Editing a minibinder against a mussel coiled-coil-helix protein

The surface covered by this 94-residue minibinder was largely helical, with exposed aromatic side chains set among lysines and arginines and a loop at one edge. It belonged to coiled-coil-helix-coiled-coil-helix domain-containing protein 7 from Mytilus. All structures and binding effects here were computed rather than measured, and they may be mistaken.

Target sequence: MPETSSDDLDQKHKSANEIVEERRKKTIEEKRKRVNEIVEENRKRVVKEKLEAVLRHPCNREKEMSYQCLEDNGYDRGRCEMYFENYRNCSKFWNRVSWERLFRGIKPSIPPPDERDAIREEFAKRKGYNY

Starting binder sequence: SSEDLLEELIFMVVFFARQPNKNGKRAIPTSEEELRAELEKMTREQQLALLRSLLQIILDNLEDYGDDADDVARFLINLIDDLEFMQFFAERDD

Co-folded model of the target and the binder:
């Protein structure tokens, strides 16, 4: 539907081909915008999931204590050996639990916080396993 | 420590070998003892590089694994982060 002003009437006469091509360009631009939005949404989702995985780590507190010790002691690793060993033991236990869950198809493989006490008790009953 | 990285690599390789589908057979030793022997020939840096390569395979194929891939990727990201932190501490480089 043409819009009219005295200047526009003299210069604006669009052929049917021009109208179709303008619609085609607009459709292509809208598709490009949608694709870009989808790509950006996927990127943000991956970043969020990576962050959530780190925050849900069973040994995050032990890791933070190790970093705090390093900061408090000028990054002297020898002074922080006990904190590091505590983190290492925590990590070994929960990584073993997570591998077992992966092999059994149990999701999520990293146990959520509210299941961790029960899992510790279950594993404490196993012969030769002391965490 | 060196034993921690080796054990995690063994678990990861066994996990990939047990996946029900996918692109052909991997050339994986037939027993855990053979796998351990092959992995022990590698340097620490080579072991970490292998672990990162296995994670990259998952990330590159997220659409092929569905919901399982998201869970596997989250676990492996944390596992590699743990191993890198433990290597930083355990090596005590001077």
């Amino acid at each position: 539907m043409p819009e009219t002003s005295s200047d526009d009437l003299d210069q604006k006469h669009k052929s049917a081909n021009e109208i179709v091509e303008e619609r085609r360009k607009k459709t292509i631009e809208e598709k490009r915008k949608r694709v870009n939005e989808i790509v950006e949404e996927n990127r943000k989702r991956v970043v969020k999931e990576k962050l959530e995985a780190v925050l849900r780590h069973p040994c995050n507190r032990e890791k933070e204590m190790s970093y705090q010790c390093l900061e408090d002691n000028g990054y002297d690793r020898g002074r922080c050996e006990m904190y590091f060993e505590n983190y290492r033991n925590c990590s070994k236990f929960w990584n073993r639990v997570s591998w077992e869950r992966l092999f059994r198809g149990i999701k999520p493989s990293i146990p959520p916080p509210d299941e961790r006490d029960a899992i510790r008790e279950e594993f404490a009953k196993r012969k030769g396993y002391n965490y | 420590s060196s034993e921690d990285l080796l054990e995690e690599l063994i678990f990861m390789v066994v996990f990939f070998a047990r996946q029900p589908n996918k692109n052909g057979k991997r050339a994986i030793p037939t027993s855990e003892e053979e796998l351990r022997a092959e992995l022990e020939k590698m340097t620490r840096e080579q072991q970490l590089a292998l672990l990162r390569s296995l994670l990259q395979i998952i990330l590159d194929n997220l659409e092929d694994y569905g919901d399982d891939a998201d869970d596997v990727a989250r676990f492996l990201i944390n596992l590699i982060d743990d191993l890198e932190f433990m290597q930083f501490f355990a090596e005590r480089d001077d």

The binder's first helix lay along target R88 to F103, while its fourth ran from the loop around target S109 to a patch formed by target Y67, L70, F84 and Y87. Each variant was made from the best design so far, called the template, and compared with it. All edits were to the binder.

1. F15->Y was predicted to strengthen binding. This first-helix phenylalanine had rested on target W99, L102 and F103, and tyrosine kept all three contacts. Its ring preserved the fit to that hydrophobic patch, but the added hydroxyl found no evident partner, so the contacts left the gain unexplained. The variant became the template.

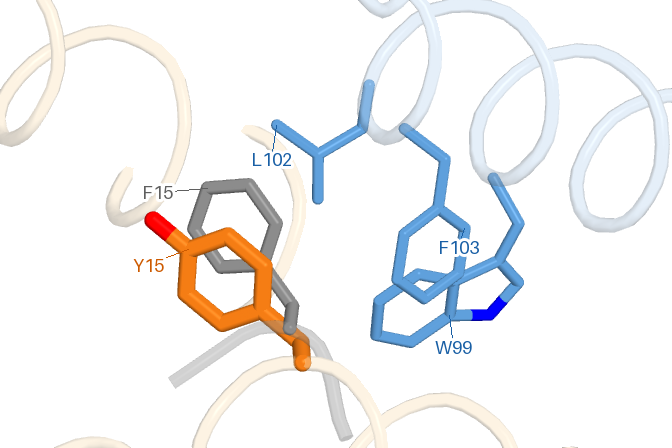
F15->Y beside target W99, L102 and F103, with the old side chain in gray, the new one in orange and target residues in blue. The close-ups each come from a single predicted structure, whose polar contacts are dashed; the text counts only contacts that most of the models share.

2. L79->F + F89->S weakened binding in the prediction and was set aside. Both sites were on the fourth helix, and binder position 79 touched target N95 and W99 with either side chain. Binder F89 had packed against target L70; in a shifted pose, serine instead met target F84 and hydrogen-bonded to target R88 and, through backbone, R77. Those bonds may have been poor compensation for a hydrophobic ring, although either edit could have been responsible.

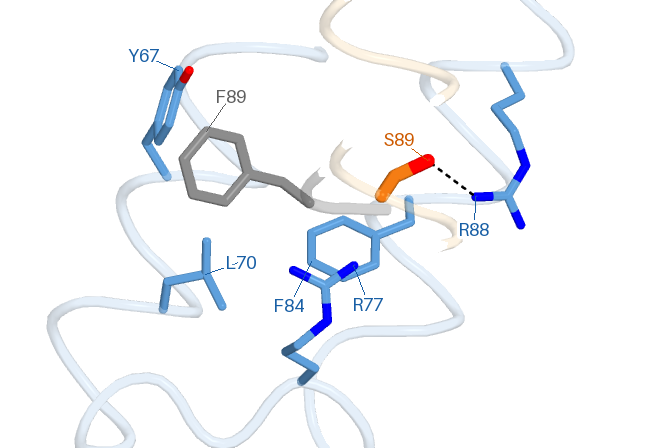
F89->S with target Y67, L70, R77, F84 and R88.

3. With R74->S + D82->Q, predicted binding grew stronger. On the fourth helix, binder R74 gave up a salt bridge to target E49, leaving a serine that only grazed target A53 and I110. Binder D82 had hydrogen-bonded to target H57 and Y87; glutamine kept the H57 bond, added one to target N95 and lay against target S91. The pose shifted, and binder E8 traded its bond to target W99 for one to N95. A longer amide, able to donate and accept hydrogen bonds, plausibly suited this polar stretch, but the two effects could not be separated. Both edits entered the template.

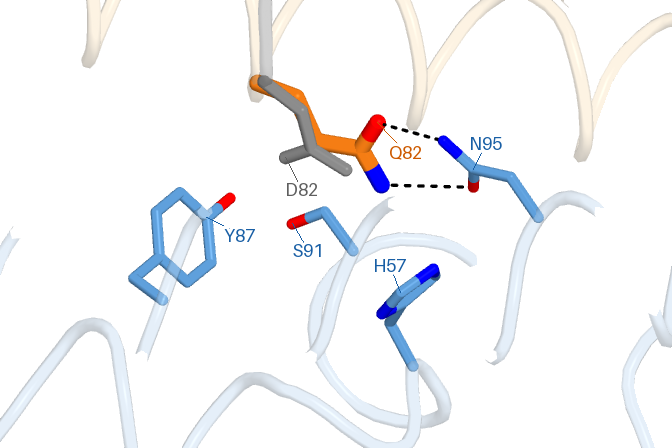
D82->Q with target H57, Y87, S91 and N95.

4. E8->F was predicted to weaken binding greatly. The first-helix glutamate had packed against target N95 and hydrogen-bonded to it, whereas phenylalanine hardly reached it. New packing on target L102 and F103 came with losses elsewhere. The position probably needed a polar partner for N95, and the template kept its glutamate.

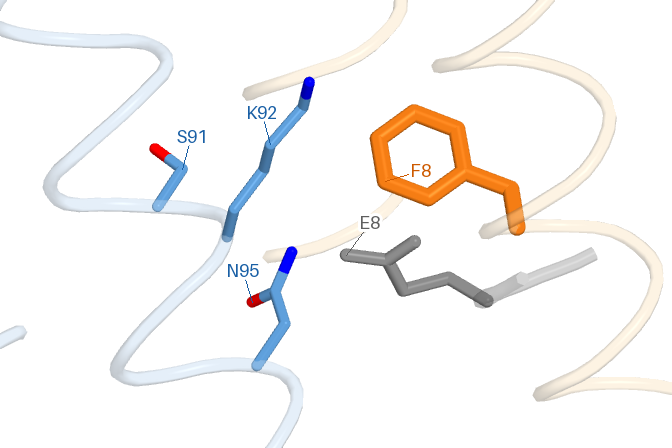
E8->F with target S91, K92 and N95.

5. R18->M + I77->L also brought a large drop in predicted binding and was discarded. Little changed locally: binder position 18, on the first helix, still skimmed target F103, and position 77, on the fourth, still rested on target K50. Elsewhere, binder E8 lost its bond to target N95 and binder D71 its salt bridge to target K107. The contacts at the edited sites did not explain the drop.

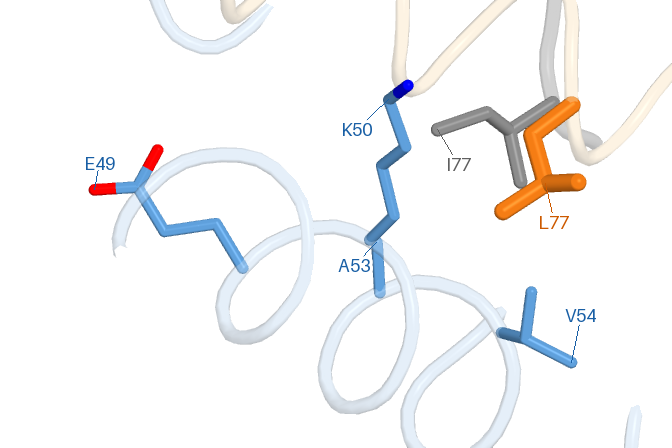
I77->L with target E49, K50, A53 and V54.

6. For F11->A + D71->Y, the prediction was much weaker binding, with no reliable placement of the binder. In the template, which was retained, first-helix F11 covered target W99 and L102, while fourth-helix D71 paired with target K107 and hydrogen-bonded to target S109 and its backbone. Alanine removed a hydrophobic ring and tyrosine removed a compact negative charge, so either could have undone the fit.

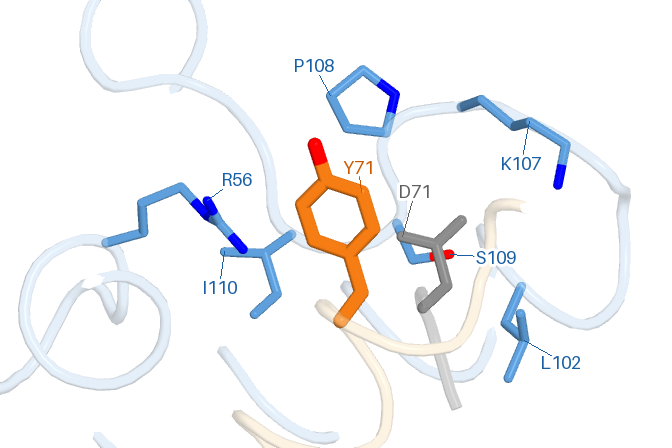
D71->Y with target R56, L102, K107, P108, S109 and I110.

7. L5->I was predicted to weaken binding and was not kept. Leucine, early in the first helix, had only brushed target K92 and N95, and isoleucine made no consistent contact. The salt bridges from binder D4 to target R88 and from binder D71 to target K107 also disappeared. Isoleucine branches closer to the backbone, which may have altered how the helix sat.

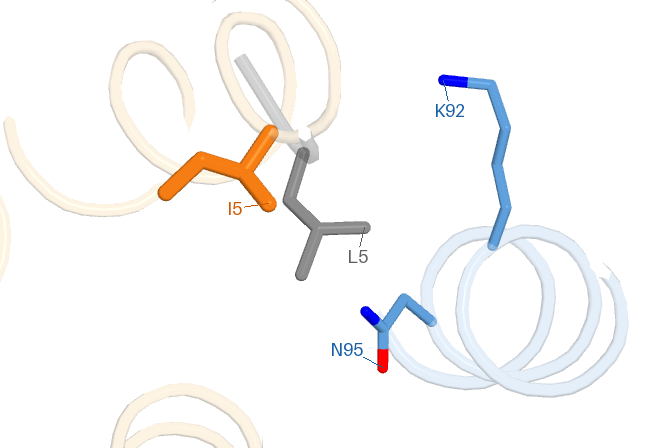
L5->I with target K92 and N95.

8. Predicted binding likewise fell with L5->S, so leucine stayed. Serine also lost the light touch on target K92 and N95, and the bridge from binder D71 to target K107 went again, although binder D4 gained one to target K92. Branching could not explain both results. Leucine's reach and its preference for helices, which exceeds that of either replacement, offered a likelier reason.

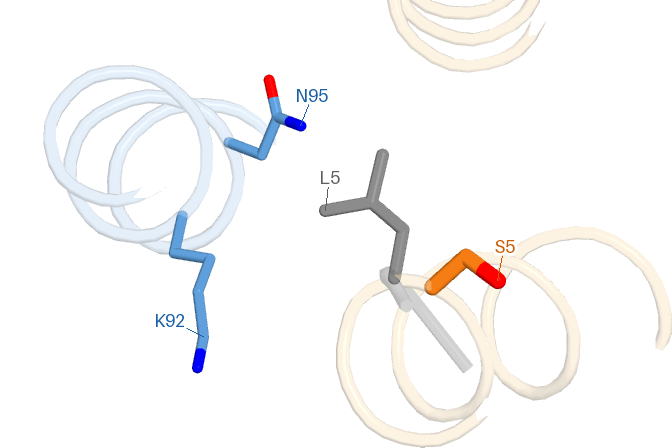
L5->S with target K92 and N95.

9. A90->N left predicted binding about the same. Alanine, late in the fourth helix, had packed on target F84; asparagine merely grazed target R77, while binder M86 picked up contact with F84. Neighbors seemed able to make up for this small contact, and the template was unchanged.

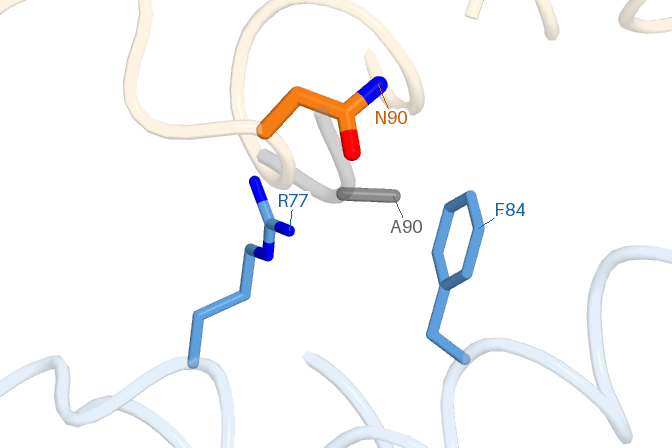
A90->N with target R77 and F84.

10. E8->Q + L83->I was predicted to strengthen binding. Glutamine kept the glutamate's packing and hydrogen bond with target N95, and added packing on target K92 and a bond to its backbone. Its amide can donate a hydrogen bond to a backbone carbonyl, which a carboxylate cannot. As the pose shifted, binder L5 settled against target R88, S91 and K92. Binder position 83, on the fourth helix, had no consistent target contact before or after, though an indirect contribution remained possible. Both edits were carried forward.

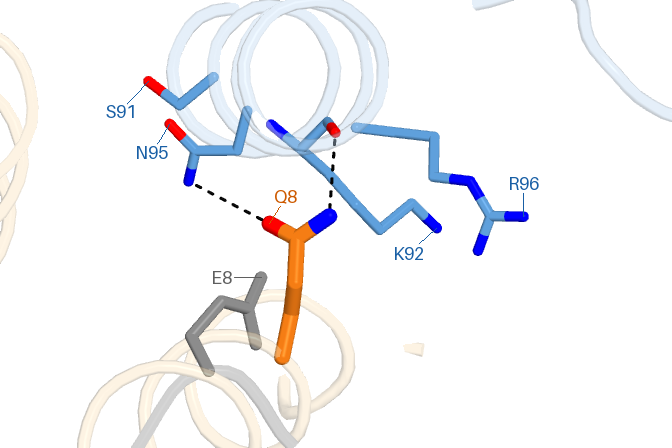
E8->Q with target S91, K92, N95 and R96, the old binder laid onto the new pose.

11. A sharp loss of predicted binding followed F89->W, which was rejected. Phenylalanine had packed on target F84, and tryptophan extended this to target S66, L70, R77 and C80, with a hydrogen bond to target E81. However, the pose moved, and binder L5 lost its packing on target R88, S91 and K92. The larger ring may have gained local contacts at the expense of the overall fit.

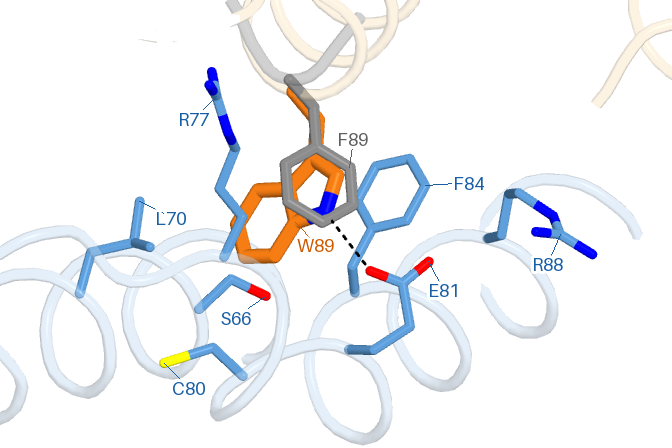
F89->W with target S66, L70, R77, C80, E81, F84 and R88.

12. D71->M + V72->F was predicted to weaken binding severely, and no trustworthy pose emerged. Binder D71 had lain against target P108 and S109, hydrogen-bonding to the serine and its backbone, which methionine could hardly reproduce. Neighboring binder V72 had just reached target L102, and phenylalanine may have crowded it. Both variants that replaced D71 lost a clear pose, suggesting that it mattered, but each carried a second edit. The template stood.

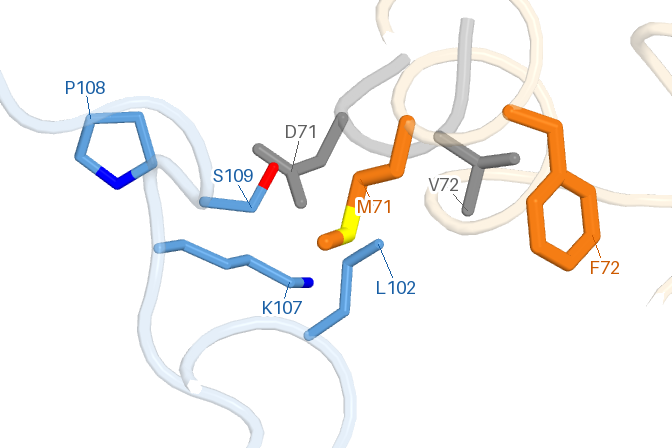
D71->M + V72->F with target L102, K107, P108 and S109, the variant laid onto the earlier design's pose.

13. S74->T gave weaker predicted binding and was dropped. Serine had lightly touched target I110, and threonine added only a faint contact with target A53. The pose shifted, again pulling binder L5 off target R88, S91 and K92. Branching next to the helix backbone may have been awkward here, though the local contacts explained little.

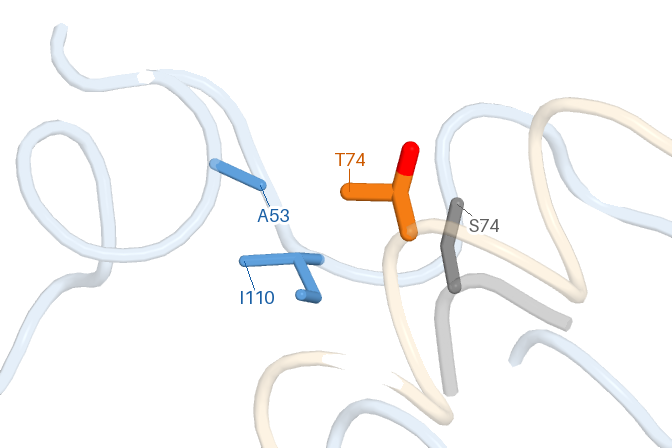
S74->T with target A53 and I110.

14. S74->A + N78->Y made no clear difference to predicted binding. Alanine grazed target I110 as serine had. One helical turn along, binder N78 had hydrogen-bonded to target H57 and packed on I110; tyrosine lost the bond but spread across target H57, P58 and I110. Broader packing may have offset the lost bond. Neither edit was adopted.

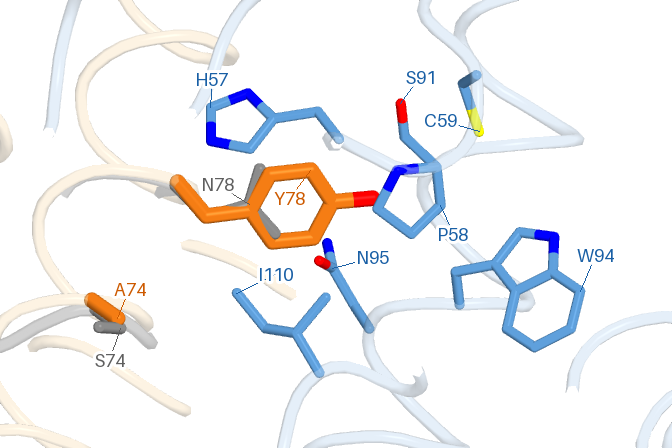
S74->A + N78->Y with target H57, P58, C59, S91, W94, N95 and I110, the old binder laid onto the new pose.

15. Predicted binding was essentially unchanged by R92->K. Neither side chain, at the end of the binder's fourth helix, held a consistent target contact, and the swap preserved the positive charge. The template kept arginine.

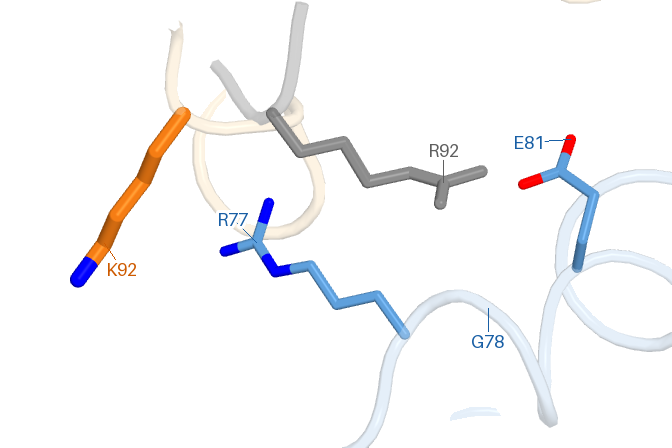
Binder R92->K with target R77, G78 and E81.

16. S2->D + R92->L was predicted to bind about as well as the template. Binder S2, in the opening loop, had just reached target R88, and aspartate formed a salt bridge with it. Leucine brought the previously unengaged binder position 92 against target L70 and R77, while binder F88 lost a backbone hydrogen bond to R77. Contacts at these exposed ends may have been worth little, and the edits were not kept.

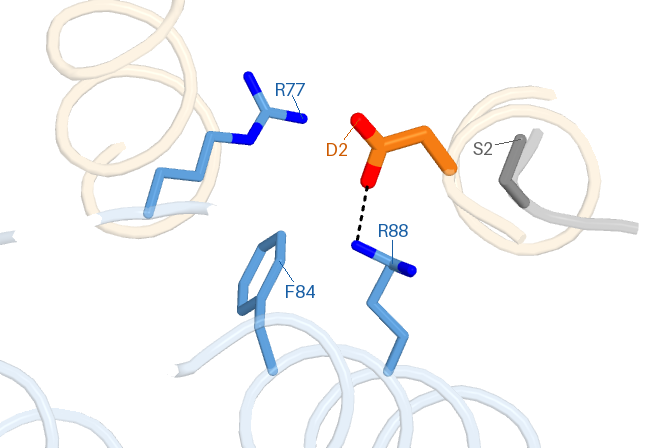
S2->D with target R77, F84 and R88, the old binder laid onto the new pose.

The best design overall was variant 10, carrying E8->Q + F15->Y + R74->S + D82->Q + L83->I. It was predicted to bind far more strongly than the starting design, with a confidently modelled interface.

Final binder sequence: SSEDLLEQLIFMVVYFARQPNKNGKRAIPTSEEELRAELEKMTREQQLALLRSLLQIILDNLEDYGDDADDVASFLINLIDQIEFMQFFAERDD

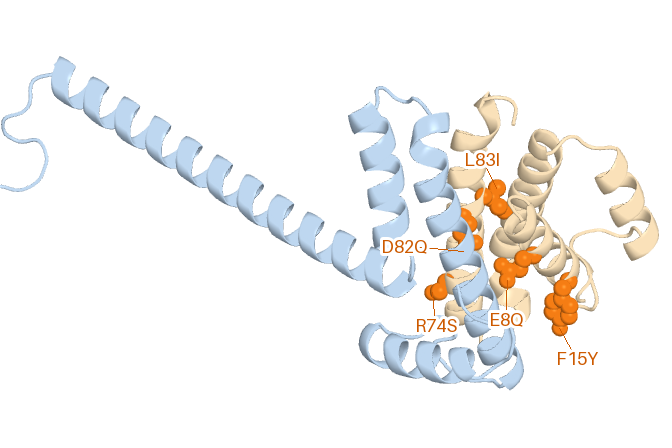
The whole final complex, with the target in pale blue, the binder in pale orange and side chains that differ from the start as orange spheres.

For this target, the predictions favored hydrophobic cover over two patches. Binder F11, M12, Y15, F16 and F75 gathered around target W99, L102 and F103, with tyrosine preferred to phenylalanine at 15. Binder F85, F88 and F89 covered the patch of target Y67, L70, F84 and Y87. Between the patches, the favored designs placed glutamines at binder 8 and 82 to hydrogen-bond with target N95, and leucine at 5 against target R88, S91 and K92. They kept aspartates at binder 4, 68, 71 and 81, facing target K92, K107, S109 and H57 respectively, and a small, unbranched residue at 74.

The predictions argued against phenylalanine at binder 8, tryptophan at 89, threonine at 74, and isoleucine or serine at 5. With less certainty, because the edits came in pairs, they also discouraged replacing D71 or shrinking F11 or F89. Extra contacts at the binder's ends brought no predicted gain, and a larger side chain could cost more in overall fit than it added locally.